Biochemist: The target is a gamma-glutamylcyclotransferase AIG2-like domain-containing protein from Actinomycetota.

Target sequence: MEKPPVFVYGTLKQGEKLFHHISHTVKEILPAYIEGTLYDTPFGYPLLVCGNAEDSPRITGTLLIPLDDLYDEMVRIIDVIEGEAGFSKELKEVTLESGSRLGAIVHCYHEPPPYAQPFYGTEWP

Starting antibody Fv, with heavy (H:) and light (L:) chains each numbered sequentially: VH: QVQLKQSGPGLVQPSQSLSITCTVSGFSLTKYHIHWVRQSPGKGLEWLGVIDKDGDTLYNTPFTSRLSINKDNSKSQVFFKMNSLQSNDTAIYYCARLEVRNGELSIYWGQGTLVTVSA VL: DILLTQSPVILSVSPGERVSFSCRASQSVRAQLHWYQQRTNGSPRLLIKYANQLDSGIPSRFSGSGSGTDFTLSINSVESEDIADYYCQQVFDYPKTFGAGTKLELK

Structural biologist: All the structures and binding changes here come from computer predictions, not laboratory measurements.

Biochemist: Take L:K96R, in CDR-L3. True or false: this mutant binds less tightly than the starting design.

Structural biologist: False; it is predicted to bind more tightly. L:Lys96 forms a salt bridge with Glu84 on a target helix, and arginine keeps it. Its broad guanidinium group may meet the carboxylate at a better angle. This mutant becomes the parent.

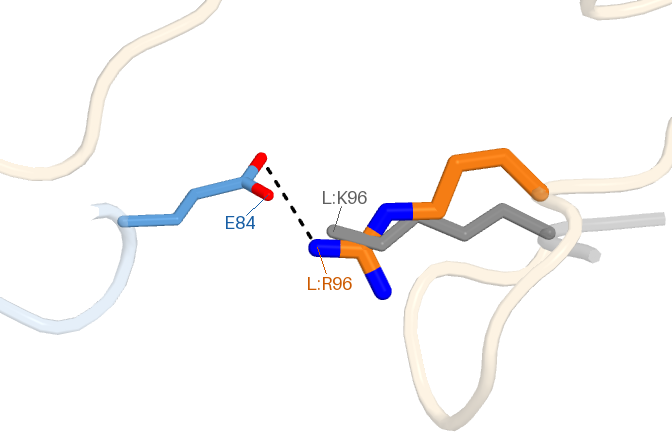
L:K96R beside target Glu84, with the old side chain gray, the new one orange and target residues blue. Each close-up shows one of several predicted models, with close polar atoms joined by dashes; the description keeps to bonds found in a majority of the models.

Biochemist: Is L:D93N, in the same loop, favourable or unfavourable for binding?

Structural biologist: Strongly unfavourable in the prediction, so the parent stays. L:Asp93 rests against the target's Leu18 and hydrogen-bonds to its His21. With asparagine, no reliable binding arrangement emerges. The side chains are almost the same size, which suggests that the negative charge matters.

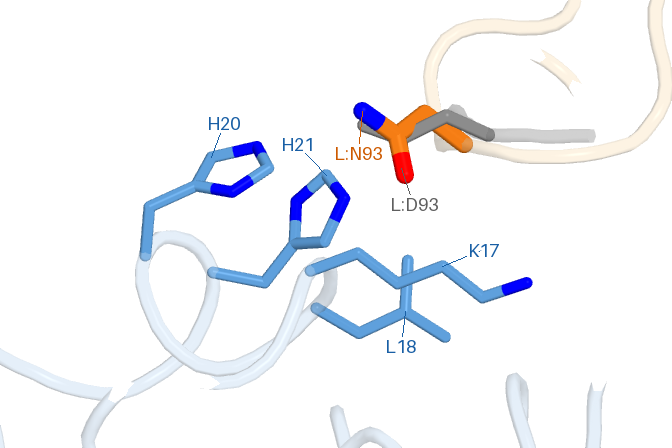
L:D93N with target Lys17, Leu18, His20 and His21.

Biochemist: With H:D56N, in CDR-H2, would the antibody lose grip?

Structural biologist: No, its predicted grip tightens. H:Asp56 lies against the target's Arg76, but also near the like-charged Asp79. Asparagine keeps the Arg76 contact and may relieve that repulsion. The mutation is carried forward.

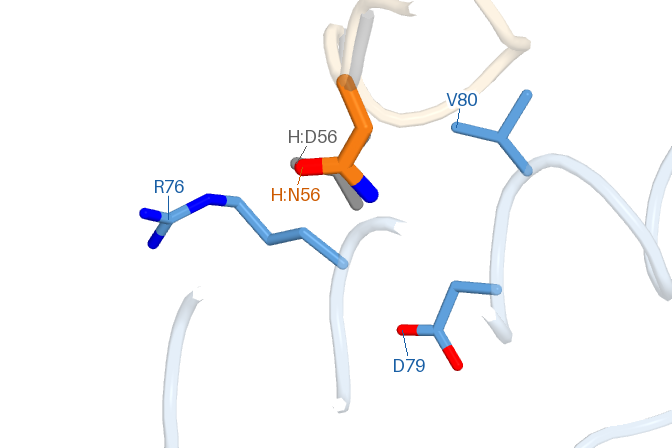
H:D56N with target Arg76, Asp79 and Val80.

Biochemist: Does L:Y94R, in CDR-L3, improve the fit to the target?

Structural biologist: No, predicted binding worsens sharply, and we keep the parent. L:Tyr94 does double duty, packing against the target's Ile81 and hydrogen-bonding to its Glu84. Arginine could in principle pair with that glutamate, yet the complex cannot be modelled with confidence. Perhaps a flexible, charged chain is a poor substitute for a ring beside isoleucine.

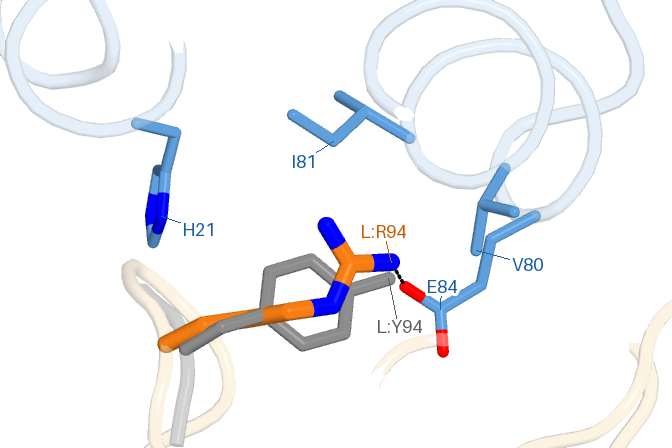
L:Y94R with target His21, Val80, Ile81 and Glu84.

Biochemist: Now the opposite charge. True or false: L:Y94D weakens binding.

Structural biologist: True, it is predicted to bind far less tightly, again without a trustworthy pose. Aspartate is probably too short to cover the target's Ile81 and would repel its Glu84. Since both charges fare badly, the likeliest shared cause is loss of the tyrosine's ring and hydroxyl. L:Tyr94 stays.

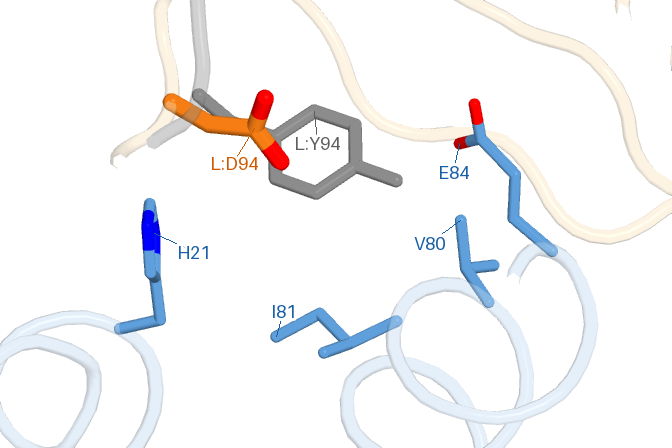
L:Y94D with target His21, Val80, Ile81 and Glu84.

Biochemist: How would you class H:H33R, in CDR-H1: favourable or unfavourable?

Structural biologist: Unfavourable, as modelled, and it is dropped. H:His33 sits against the target's Gly83 and Glu84 and hydrogen-bonds to the Glu84 backbone. Arginine keeps the packing but bonds to the backbone of Val80 and Gly83 instead. Meanwhile H:His35 loses its hydrogen bond to Glu84, and H:Asp52 loses contact with Val80. The longer side chain seems to make its bonds at its neighbours' expense.

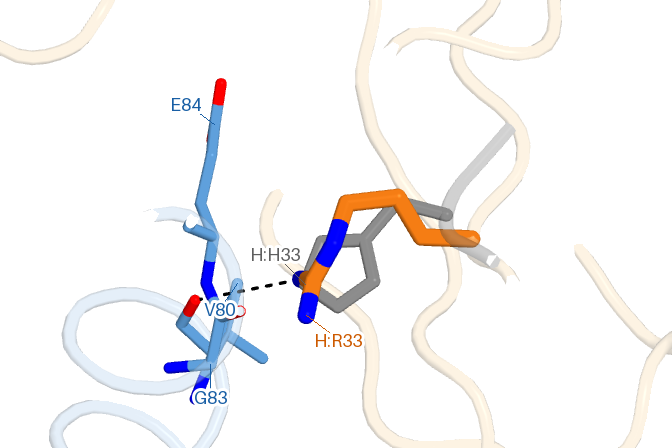
H:H33R with target Val80, Gly83 and Glu84.

Biochemist: Would H:V50M, in CDR-H2, loosen the antibody's hold?

Structural biologist: Yes, the predicted hold loosens, so valine stays. H:Val50 only grazes the target's Val80. Methionine packs against both Val80 and Glu84, and H:His33 gains a hydrogen bond to the Gly83 backbone. Those added contacts don't explain the loss, though crowding around Glu84 is a possibility.

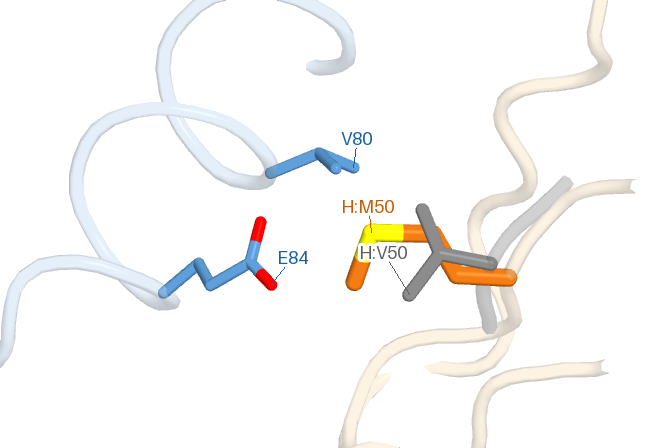
H:V50M with target Val80 and Glu84.

Biochemist: Do L:R30Y in CDR-L1 and L:F92H in CDR-L3 together improve complementarity?

Structural biologist: Yes, predicted binding improves greatly, making this double mutant the parent. L:Arg30 touches the target's Gly44, whereas tyrosine lies against both Gly44 and Phe43. Next door, L:Ala31 gains packing on Phe43 and a backbone-to-backbone hydrogen bond with the target's Pro42. L:His92 contacts the target's Lys17, just as phenylalanine does. The new contacts cluster in CDR-L1, but this mutant alone cannot apportion the credit.

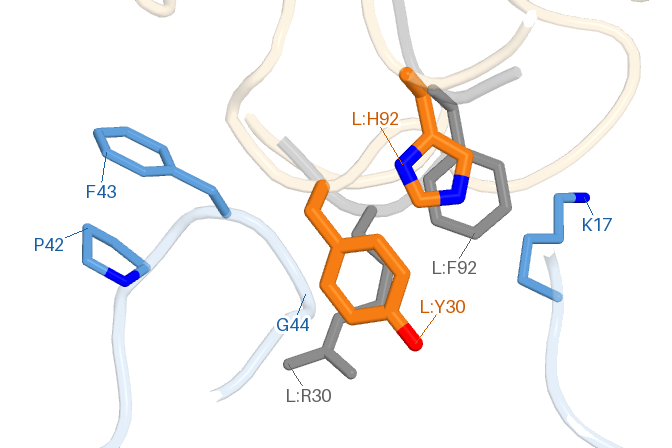
L:R30Y and L:F92H with target Lys17, Pro42, Phe43 and Gly44.

Biochemist: True or false: reverting with L:H92F gives weaker binding than that parent.

Structural biologist: False; predicted binding is tighter, and the reversion is kept. Either ring packs against the target's Lys17, but phenylalanine may suit the lysine's hydrocarbon stem better. This also isolates L:R30Y as the source of the double mutant's gain, plausibly because an aromatic ring complements the target's Phe43 and Gly44.

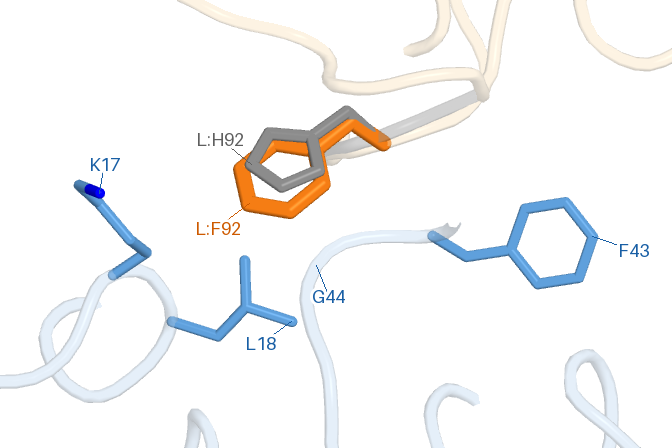
L:H92F with target Lys17, Leu18, Phe43 and Gly44.

Biochemist: Is L:Y30F, which removes the hydroxyl, favourable or unfavourable?

Structural biologist: Neither; it looks neutral in the prediction. In the current parent, L:Tyr30 also hydrogen-bonds to the target's Lys17. Phenylalanine gives up that bond while still covering Phe43 and Gly44, so the ring appears to be what counts. The parent keeps tyrosine.

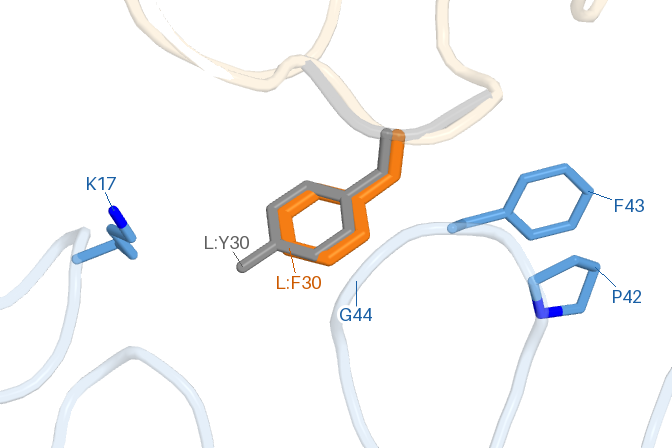
L:Y30F with target Lys17, Pro42, Phe43 and Gly44.

Biochemist: If H:N102R were made in CDR-H3, would the grip slip?

Structural biologist: No, the predicted grip stays about the same. H:Asn102 merely brushes the target's Pro114, and arginine finds no consistent partner. The position seems too peripheral for this swap to matter, and the parent is unchanged.

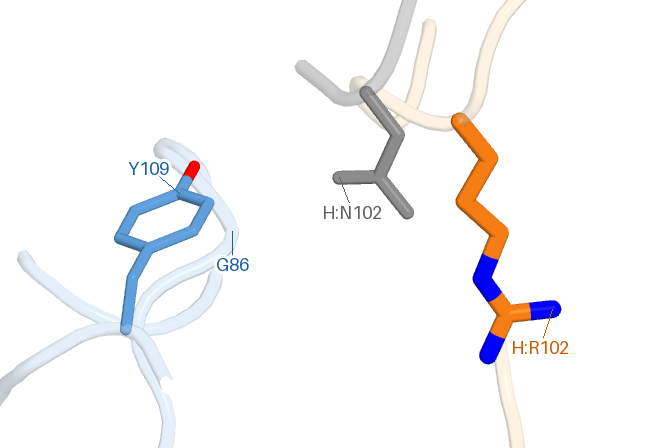
H:N102R with target Gly86 and Tyr109.

Biochemist: Does H:V100R, also in CDR-H3, make a better match with the target?

Structural biologist: No, computed binding is essentially unchanged. H:Val100 hardly reaches the target's Glu84 and Gly86. Arginine extends to pack against its Phe43 and Tyr115 and hydrogen-bond to its Tyr45. The cost of ordering and partly burying a long, charged side chain may cancel those gains. It isn't carried forward.

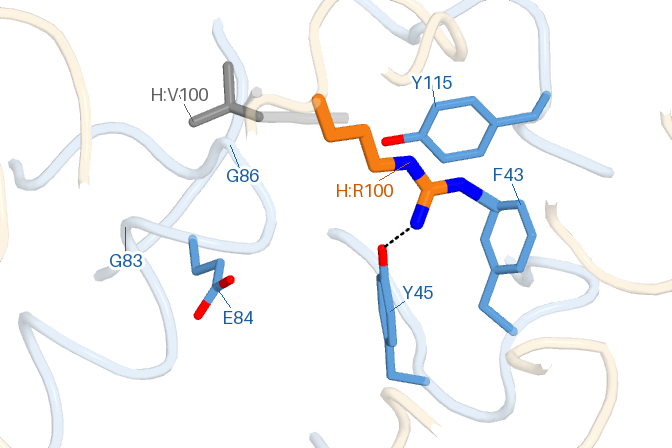
H:V100R with target Phe43, Tyr45, Gly83, Glu84, Gly86 and Tyr115.

Biochemist: True or false: restoring the CDR-H2 aspartate with H:N56D weakens binding.

Structural biologist: False; predicted binding is roughly equal. Aspartate still packs against the target's Arg76 and again sits near its Asp79, while L:Ala31 picks up a contact with its Pro42. The earlier advantage of asparagine therefore looks uncertain, or dependent on the rest of the interface. H:Asn56 remains in the parent.

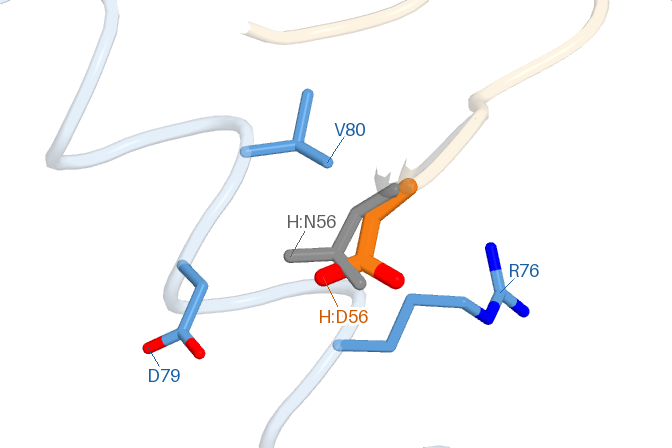
H:N56D with target Arg76, Asp79 and Val80.

Biochemist: Would you call L:D93Q, in CDR-L3, favourable or unfavourable?

Structural biologist: Very unfavourable, by the prediction, so aspartate stays. In this parent, L:Asp93 packs on the target's Leu18 and hydrogen-bonds to its His20 and His21. Glutamine makes only glancing contact with those residues and Lys17, and new packing of L:Tyr94 on the target's Val80 doesn't compensate. Both amides fare badly here, suggesting that the histidines favor a carboxylate partner.

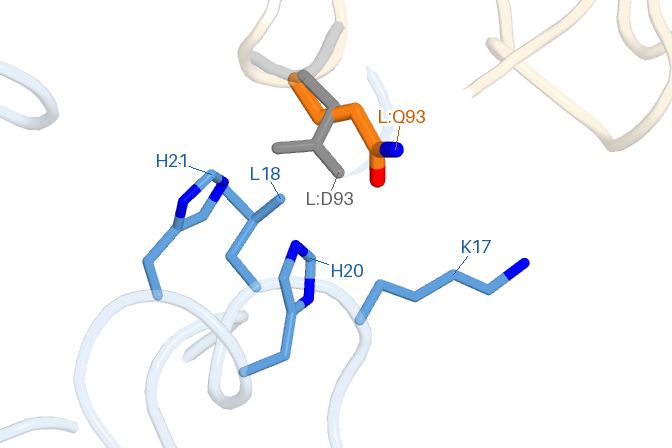
L:D93Q with target Lys17, Leu18, His20 and His21.

Biochemist: Would H:H35N, in CDR-H1, cost the antibody any grip?

Structural biologist: No, its modelled grip is about the same. H:His35 hydrogen-bonds to the target's Glu84, and so does asparagine. A suitably placed donor seems sufficient, with or without a ring. The parent keeps histidine.

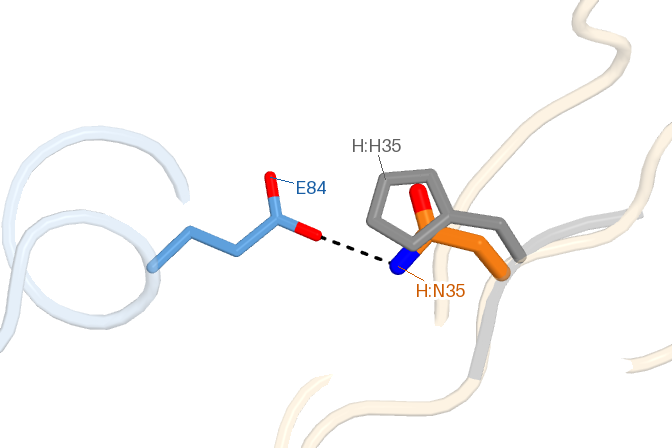
H:H35N with target Glu84.

Biochemist: Which design comes out best overall?

Structural biologist: The one carrying L:K96R, H:D56N and L:R30Y. Its interface is modelled with confidence, and it is predicted to bind far better than the starting design.

Its sequence is: VH: QVQLKQSGPGLVQPSQSLSITCTVSGFSLTKYHIHWVRQSPGKGLEWLGVIDKDGNTLYNTPFTSRLSINKDNSKSQVFFKMNSLQSNDTAIYYCARLEVRNGELSIYWGQGTLVTVSA VL: DILLTQSPVILSVSPGERVSFSCRASQSVYAQLHWYQQRTNGSPRLLIKYANQLDSGIPSRFSGSGSGTDFTLSINSVESEDIADYYCQQVFDYPRTFGAGTKLELK

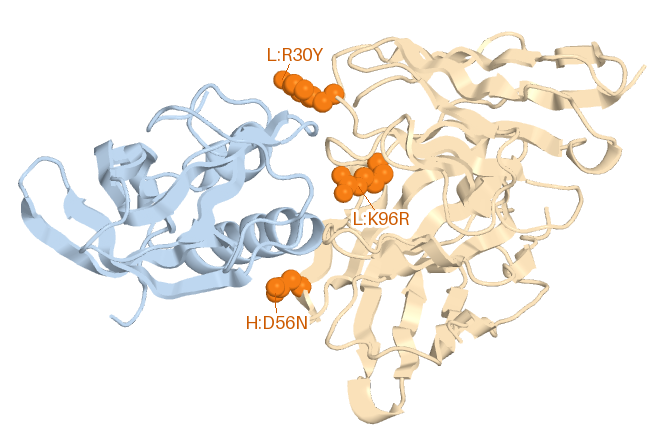
The whole final complex, with the target pale blue, the binder pale orange and side chains that differ from the start shown as orange spheres.

Biochemist: So what does this target want from a binder?

Structural biologist: The predictions favor surrounding the target's Glu84 with complementary partners: arginine at L:96 for the salt bridge, tyrosine at L:94 to bond to it while covering Ile81, histidine at H:33 against its backbone, and a donor such as histidine or asparagine at H:35. They strongly favor aspartate at L:93, facing the target's His20 and His21.

They also favor aromatic packing: tyrosine or phenylalanine at L:30 against the target's Phe43 and Gly44, and phenylalanine over histidine at L:92 against its Lys17. L:Ala31, L:Gln32 and L:Tyr50 complete the modelled contact with Phe43. Near the target's Arg76, any preference for asparagine at H:56 is tentative.

The changes to avoid, on these predictions, are amides at L:93, arginine or aspartate at L:94, and the longer arginine at H:33 or methionine at H:50. Arginine at H:100 or H:102 brings no predicted gain. Added contacts alone are a poor guide, and the favored designs extend the aromatic packing while leaving the polar network around Glu84 and the target's histidines intact.